# Reshaping an antibody against bumblebee phospholipase A2

The target is phospholipase A2 from Bombus pensylvanicus: IIYPGTLWCGNGNIANGTNELGLWKETDACCRTHDMCPDIIEAHGSKHGLTNPADYTRLNCECDEEFRHCLHNSGDAVSAAFVGRTYFTILGTQCFRLDYPIVKCKVKSTILRECKEYEFDTNAPQKYQWFDVLSY

The starting antibody Fv, numbered sequentially along its heavy (H:) and light (L:) chains, with target residues left unprefixed: VH: QVQLVQSGAEVKKPGASVKVSCKASGYFFPKDDINWMRQAPGQGLEWMGWIIVDDGIKKYADKFQGRVTFTLDTSISTAYMELSRLRSDDTAVYYCARQDFVTAGFDYWGQGTLVTVSS VL: DVVMTQSPLSLPVTLGQPASISCRSSQSLVLFFGINLLHWYLQKPGQSPQLLIYKVSNRFSGVPDRFSGSGSGTDFTLKISRVEAEDVGVYYCMQAAHFDFTFGQGTKLEIK

The predicted pose of the binder on its target:
Amino acid sequence: IIYPGTLWCGNGNIANGTNELGLWKETDACCRTHDMCPDIIEAHGSKHGLTNPADYTRLNCECDEEFRHCLHNSGDAVSAAFVGRTYFTILGTQCFRLDYPIVKCKVKSTILRECKEYEFDTNAPQKYQWFDVLSY
Amino acid sequence: QVQLVQSGAEVKKPGASVKVSCKASGYFFPKDDINWMRQAPGQGLEWMGWIIVDDGIKKYADKFQGRVTFTLDTSISTAYMELSRLRSDDTAVYYCARQDFVTAGFDYWGQGTLVTVSS
Amino acid sequence: DVVMTQSPLSLPVTLGQPASISCRSSQSLVLFFGINLLHWYLQKPGQSPQLLIYKVSNRFSGVPDRFSGSGSGTDFTLKISRVEAEDVGVYYCMQAAHFDFTFGQGTKLEIK
Repeated sequence: IIYPGTLWCGNGNIANGTNELGLWKETDACCRTHDMCPDIIEAHGSKHGLTNPADYTRLNCECDEEFRHCLHNSGDAVSAAFVGRTYFTILGTQCFRLDYPIVKCKVKSTILRECKEYEFDTNAPQKYQWFDVLSY
Repeated sequence: QVQLVQSGAEVKKPGASVKVSCKASGYFFPKDDINWMRQAPGQGLEWMGWIIVDDGIKKYADKFQGRVTFTLDTSISTAYMELSRLRSDDTAVYYCARQDFVTAGFDYWGQGTLVTVSS
Repeated sequence: DVVMTQSPLSLPVTLGQPASISCRSSQSLVLFFGINLLHWYLQKPGQSPQLLIYKVSNRFSGVPDRFSGSGSGTDFTLKISRVEAEDVGVYYCMQAAHFDFTFGQGTKLEIK
């Protein structure tokens, strides 16, 4: 399913090519870029020594942060808010990246409990691991 | 403890406007969204629109576009719905409801405000 | 607009017996990454609606476990395993997957 007025926001895409965008062009362009993330782990797939337990694809954190920023700057405010809240807040996914090992979460959101700030062991080799995404 | 308290019943003539208030308590008002619904006597529920309290972004249902306005006064944790150019078929109970991020549903509703439009 | 069609519209049930309410949408409610924003509300006589089931199958706080929801895509079902007197009222499904958000027509459950 694709959000009405877009070609790229949702499960897959219905575009006839990578240059085609729907009515909500700015929001849809954000979704297109996000869909083209080069570093993903498919549902129940494994990569980088991680296994994705979700029924949907999880992405490198850089792609998710770029997506958040893109949506917040979209001139299509209603569509961007709906898409962003669905993905970041309602879905509550995690992203992965290479970083020093997490020791603990230093700062948690009071309500949604996602981790806002991590403590790392900078004396150990970096590894891929899961991170919470911030709510929209 | 979450509570939405609406303004009292109103009687209006055709062509007038009505402004219904919805005062929230028991949570941080900007955290969650407000939706407005109505229910004509003996009829089902009808969605009128949605407003993001945090930034004021809003979507009016197409049916009400041009007649409805949502506003906020965050200093008193209150949402407002104003419906203009009233007709007799706007007679209904009007509800506000909180849309919670966790459930994505309307988890707490106001008590309803009866608006009667008669000549 | 996405049309939500409930069946039946009137549901007389004997106390202690099961009840089942169907809700069908004119478009798939599966959103981004498998989310289904289909909710069920109960409006008891003289009261405001109350959230019963959210996101297809999750019971809201305080809702008894005799209520269950199921379905995906376009076909959804609310079940009550054993109807009690306090279950009387009008049940609405609602989709929040597509603007404008829409409710079903309502199913009036009565004890016969």

Every structure and every effect on binding described here comes from computation, not from an experiment.

## Mutant 1

How do H:Ile52Glu and L:Val30Phe alter the way the antibody recognises the target?

Prediction: Recognition worsens.

H:Ile52 originally rests against Arg85, while L:Val30 grazes Ile1. The mutant cannot be placed reliably on the target, so contacts cannot tell us which change is responsible. The starting antibody remains our working design.

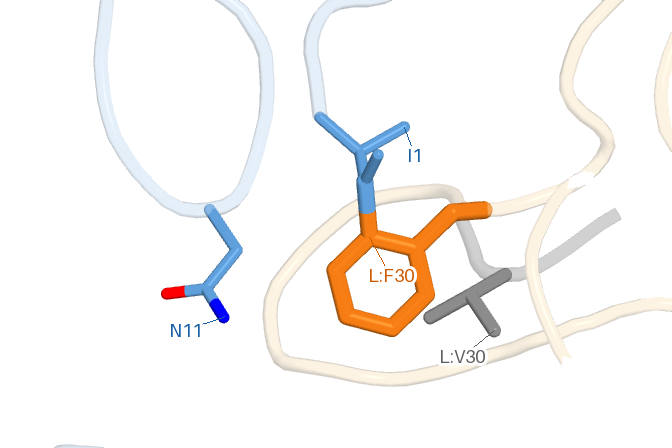
L:Val30Phe near Ile1 and Asn11, with the old side chain gray, the new one orange and target residues blue. Dashes in these pictures mark polar contacts in a single prediction; the text counts only contacts that most of the models share.

## Mutant 2

Do L:Leu31Ile and L:Ala97Ser cost us any predicted binding?

Prediction: No, binding holds about level.

Isoleucine lies against Phe82 as leucine does, and serine, like alanine, only brushes that ring. Similar sizes plausibly preserve the fit. Neither change is kept.

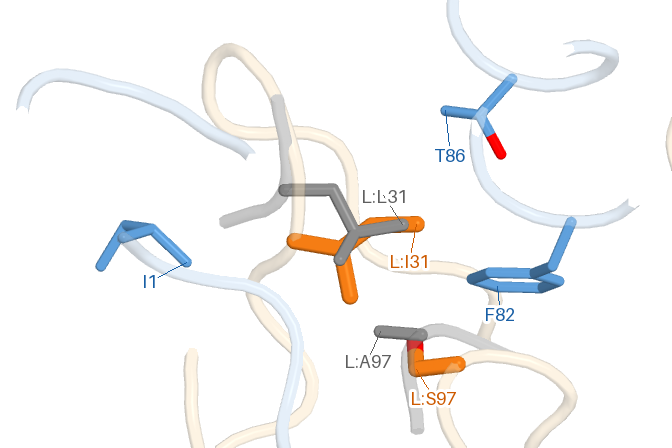
L:Leu31Ile and L:Ala97Ser with Ile1, Phe82 and Thr86.

## Mutant 3

True or false: H:Ile52Trp with L:Phe32Trp weakens modelled binding.

Prediction: False; binding barely shifts.

The antibody repositions. H:Trp52 leaves Arg85 for Ala81 and Tyr136. L:Trp32 keeps Val83 but exchanges Cys9, Gly10 and Thr86 for Tyr3, Cys31 and a hydrogen bond to Thr6. The larger rings seem to trade one fit for a comparable one, and the working design stands.

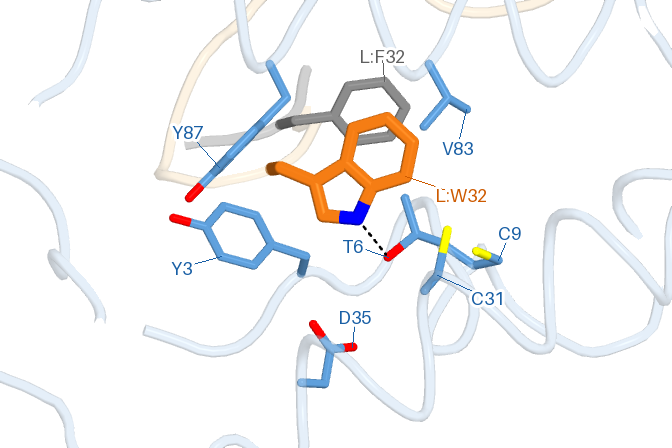
L:Phe32Trp among Tyr3, Thr6, Cys9, Cys31 and Val83.

## Mutant 4

What does L:Leu31Gly do to recognition?

Prediction: Recognition worsens.

Glycine removes the side chain that covers Phe82, and no dependable bound arrangement emerges. Lost hydrophobic contact or a floppier loop could explain this. We keep leucine.

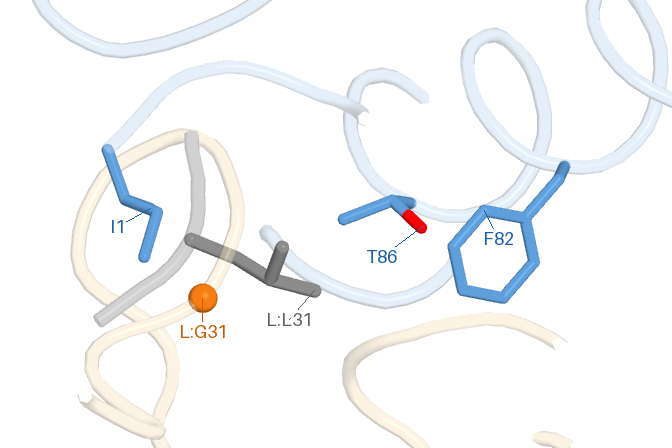
L:Leu31Gly beside Ile1, Phe82 and Thr86.

## Mutant 5

Do we pay for L:Ile35Leu and L:Ala97Ser in computed binding?

Prediction: No, we gain slightly.

L:Leu35 meets Ile90 where isoleucine meets Leu91, and L:Leu37 also settles against Ile90. L:Ser97 skims Tyr3 as well as Phe82. A better fit around hydrophobic Ile90 may help, though neither change is tested alone. Both enter the working design.

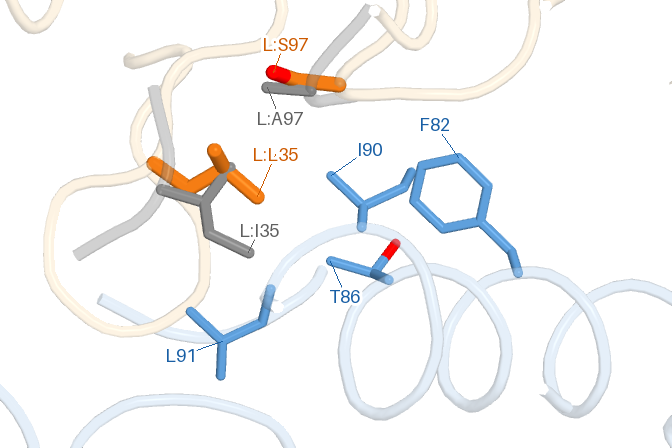
L:Ile35Leu and L:Ala97Ser with Phe82, Thr86, Ile90 and Leu91.

## Mutant 6

True or false: H:Lys58Leu, L:Gln27Met and L:His98Tyr together lower predicted affinity.

Prediction: False; it hardly moves.

H:Leu58 stays at the fringe of Val78, and L:Met27, like glutamine, finds no lasting partner. L:Tyr98 keeps Pro4 and adds Ile1, but L:Val30 loses Ile1 and L:Leu35 loses Ile90. Gains and losses may cancel, and we carry nothing forward.

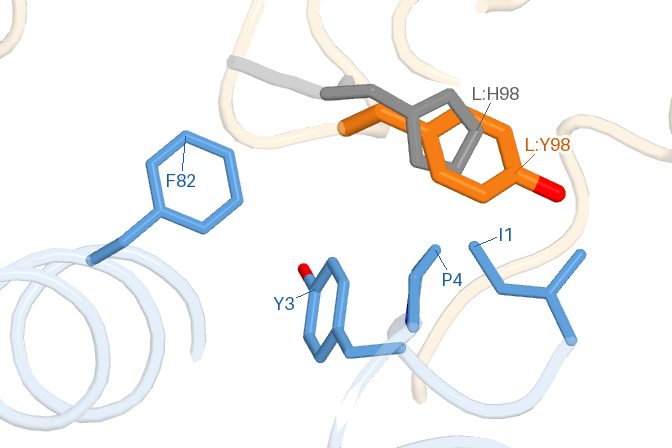
L:His98Tyr with Ile1, Tyr3, Pro4 and Phe82.

## Mutant 7

How does recognition respond to H:Ile52Trp, H:Ile57Tyr and L:Phe99Glu?

Prediction: It becomes far worse.

In the working design, H:Ile52 touches Arg85, H:Ile57 covers Ala77 and Val78, and L:Phe99 covers Val78 and Phe82. The mutant has no trustworthy placement. Burying a charge against that hydrophobic patch is a plausible cause, although the two bulkier rings may contribute. All three changes are dropped.

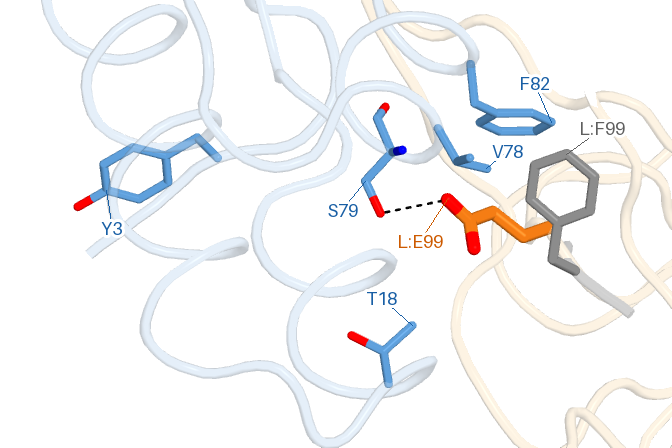
L:Phe99Glu near Tyr3, Val78, Ser79 and Phe82.

## Mutant 8

Do H:Ile52Glu and H:Phe101Thr cost us modelled binding?

Prediction: Yes, binding weakens.

H:Glu52 adds a salt bridge to the existing Arg85 contact, and H:Asp54 forms another. Meanwhile H:Thr101 keeps Thr89 but loses Ile111, and L:Leu35 leaves Ile90. The charge pairs may not repay the lost packing and the cost of shedding water. We keep neither change.

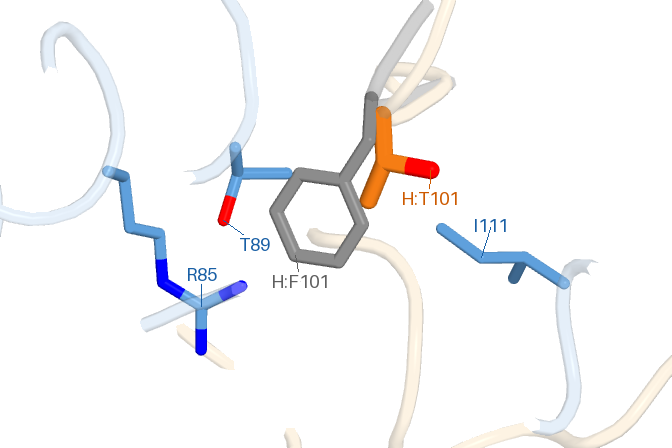
H:Phe101Thr with Arg85, Thr89 and Ile111.

## Mutant 9

True or false: L:Leu31Val, L:Phe33Lys and L:His98Phe make a weaker predicted binder.

Prediction: False, it becomes stronger.

L:Val31 moves from Phe82 to Tyr3, and L:Phe98 from Pro4 to Ile1 and Tyr3. L:Lys33 keeps Tyr56, gives up Leu91 and makes a backbone hydrogen bond to Asn11. Elsewhere, L:Phe32 also reaches Tyr3, while H:Trp50 covers Val78 and Phe82.

Gathering nonpolar side chains around Tyr3 while Phe82 stays covered may explain the gain, but no single change can claim it. All three join the working design.

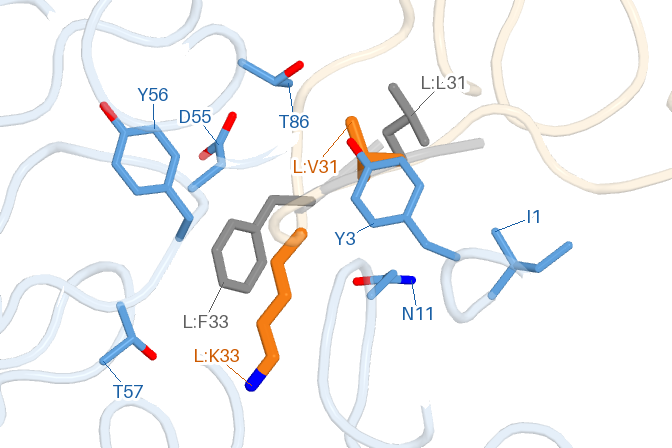
L:Phe33Lys and L:Leu31Val with Ile1, Tyr3, Asn11 and Tyr56.

## Mutant 10

How do H:Val102Glu and L:Phe99Leu affect recognition?

Prediction: Recognition improves slightly.

H:Val102 only grazes Leu112, whereas glutamate forms a salt bridge with Arg113. L:Leu99 releases Tyr3 but retains Ser79 and Phe82, so that contact keeps a hydrophobic side chain. Either change could supply the benefit, and both are kept.

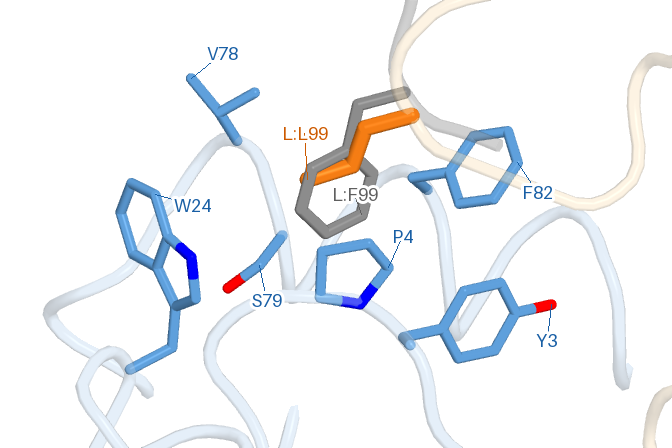
L:Phe99Leu with Tyr3, Val78, Ser79 and Phe82.

## Mutant 11

Is any computed binding lost with H:Asp33Glu, H:Ile52Leu and L:Val31Ile?

Prediction: No, it stays about the same.

The longer H:Glu33 preserves the salt bridge to Arg85, while H:Leu52 loosens its contact there. L:Ile31 holds Tyr3 but loses Gly10. These conservative changes appear to preserve the essential chemistry, and the working design stays as it is.

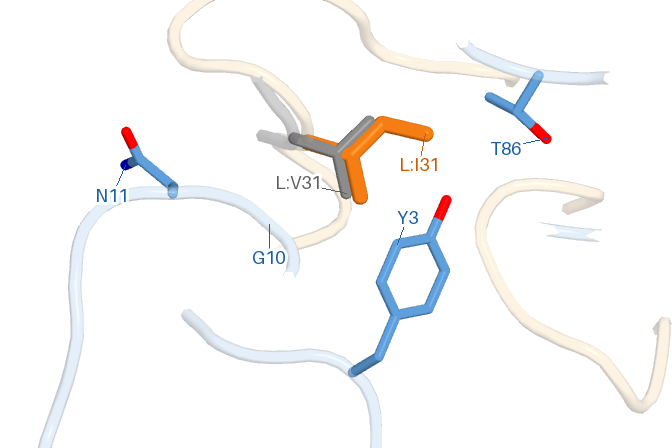
L:Val31Ile with Tyr3, Gly10, Asn11 and Thr86.

## Mutant 12

True or false: H:Phe101Met reduces expected affinity.

Prediction: False, affinity rises slightly.

Phenylalanine touches Thr89 and Leu112, and methionine only Thr89, so the contacts do not explain the gain. Perhaps a long, flexible nonpolar chain sits more comfortably against the helix. H:Met101 enters the working design.

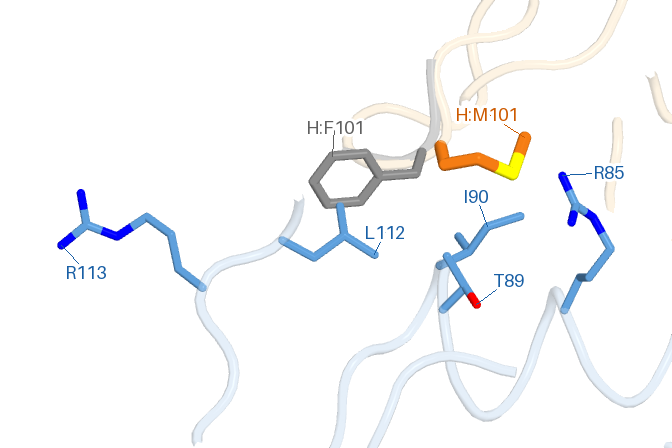
H:Phe101Met with Arg85, Thr89, Ile90 and Leu112.

## Mutant 13

What happens to recognition with H:Lys58Thr, H:Met101Pro and L:Ala96Ser?

Prediction: It worsens.

H:Thr58 and L:Ser96 remain marginal neighbours of Val78 and Phe82, respectively. H:Pro101 still meets Thr89, but H:Ile57 loses Ala81. With so little difference in local contacts, proline's constraint on the loop backbone is one possible cause. None of these changes is adopted.

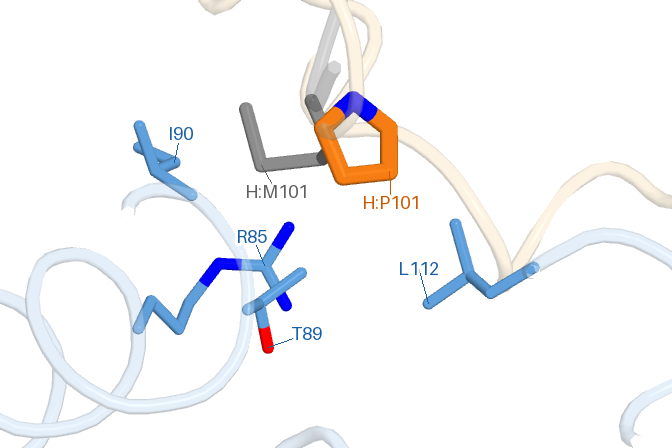
H:Met101Pro with Arg85, Thr89, Ile90 and Leu112.

## Mutant 14

Does pairing H:Ile57Leu with H:Met101Pro cost predicted binding?

Prediction: Yes, binding declines.

H:Leu57 slips from Val78 and Ala81 to Ala77, and H:Pro101 leaves Thr89 for Leu112. New light-chain hydrogen bonds to Asn11 and Asn13 apparently do not compensate. Proline now features in two setbacks, which casts suspicion on it without isolating it. The working design stands.

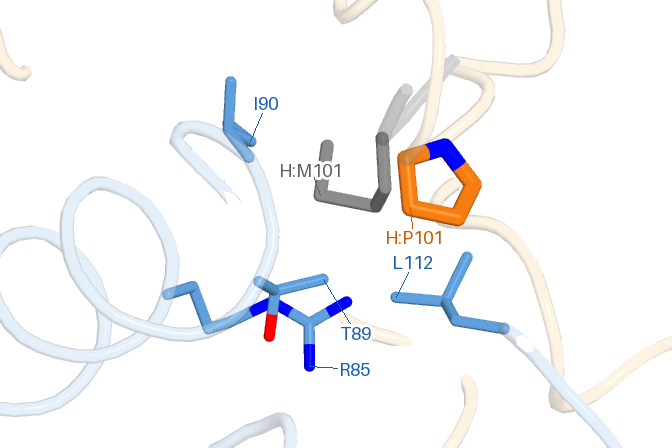
H:Met101Pro near Arg85, Thr89, Ile90 and Leu112.

## Mutant 15

True or false: H:Gln99Glu weakens computed binding.

Prediction: True, binding becomes weaker.

Neither side chain touches the target consistently, so direct contacts offer no explanation. The added charge may disturb the antibody's own loop. We retain glutamine.

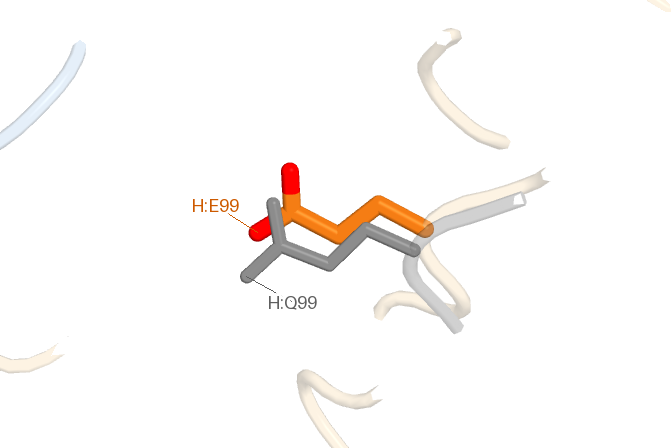
H:Gln99Glu, with no target residue close enough to draw.

## Mutant 16

How do H:Ile52Tyr and L:Gly34Met alter recognition?

Prediction: Recognition is essentially unchanged.

H:Tyr52 keeps Arg85 and adds Ala81, while L:Met34 presses against Asp55 and Tyr56, which glycine scarcely reaches. However, the antibody shifts, separating H:Trp50 from Phe82, H:Ile57 from Ala81 and H:Lys59 from Val78. The extra bulk seems merely to redistribute contact, and neither change is kept.

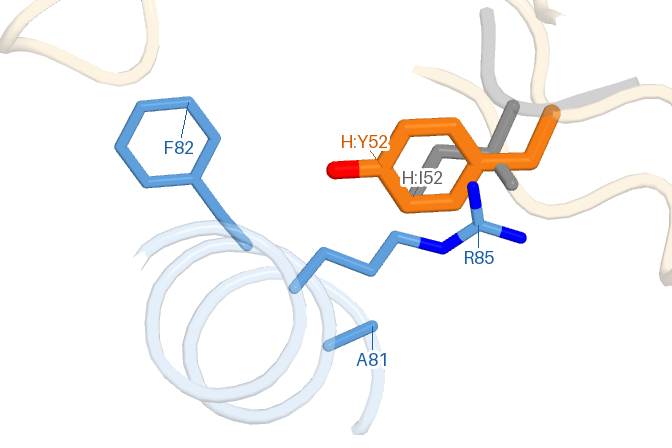
H:Ile52Tyr with Ala81, Phe82 and Arg85.

## Mutant 17

Does L:Phe101Tyr cost us anything in modelled binding?

Prediction: No, binding holds.

Either ring rests against Phe82, suggesting that the hydroxyl is tolerated but adds little. Phenylalanine stays.

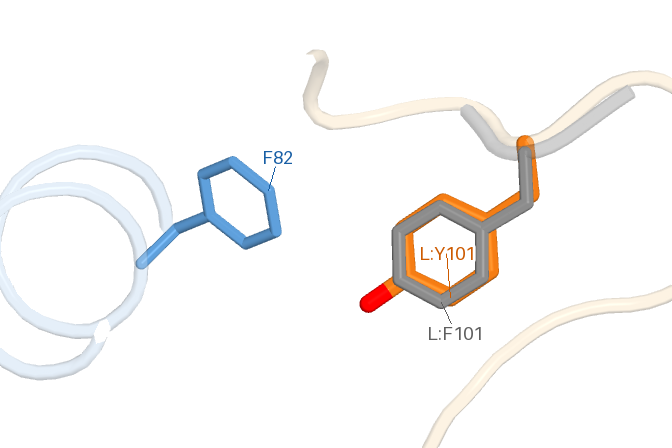
L:Phe101Tyr beside Phe82.

## What does this target want from a binder?

The best design is mutant 12: VH: QVQLVQSGAEVKKPGASVKVSCKASGYFFPKDDINWMRQAPGQGLEWMGWIIVDDGIKKYADKFQGRVTFTLDTSISTAYMELSRLRSDDTAVYYCARQDMETAGFDYWGQGTLVTVSS VL: DVVMTQSPLSLPVTLGQPASISCRSSQSLVVFKGLNLLHWYLQKPGQSPQLLIYKVSNRFSGVPDRFSGSGSGTDFTLKISRVEAEDVGVYYCMQASFLDFTFGQGTKLEIK

It carries H:Phe101Met, H:Val102Glu, L:Leu31Val, L:Phe33Lys, L:Ile35Leu, L:Ala97Ser, L:His98Phe and L:Phe99Leu. Its predicted binding is far better than the starting antibody's, with moderate confidence in the modelled interface.

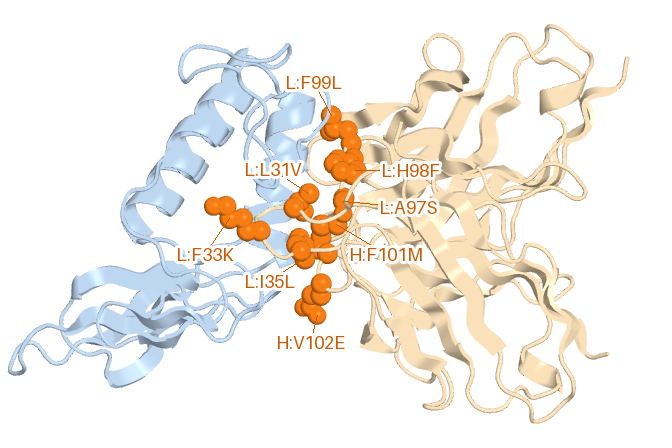
The final complex, with the target pale blue, the antibody pale orange and side chains that differ from the start as orange spheres.

The predictions favor hydrophobic cover for the target's helical surface. H:Trp50, H:Ile57, L:Leu99 and L:Phe101 cover the patch formed by Val78, Ala81 and Phe82, while H:Ala104, L:Leu35 and L:Leu37 cover Ile90 and Leu91. Beside Thr89, methionine at H:101 is slightly preferred to phenylalanine. On the target's N-terminal loop, nonpolar L:Val31, L:Phe32 and L:Phe98 surround Tyr3.

The favored polar contacts are an acid at H:33 facing Arg85, and hydrogen bonds from the L:Lys33 backbone to Asn11 and from L:Lys55 to the Ile90 backbone. The Arg113 salt bridge is less certain, since H:Glu102 lies against Leu112 in the final model.

The predictions argue directly against glycine at L:31 and glutamate at H:99. They also disfavor glutamate at H:52 or L:99 and proline at H:101, though only in combination with other changes. Overall, they favor keeping the hydrophobic patches covered over simply adding bulk or charge.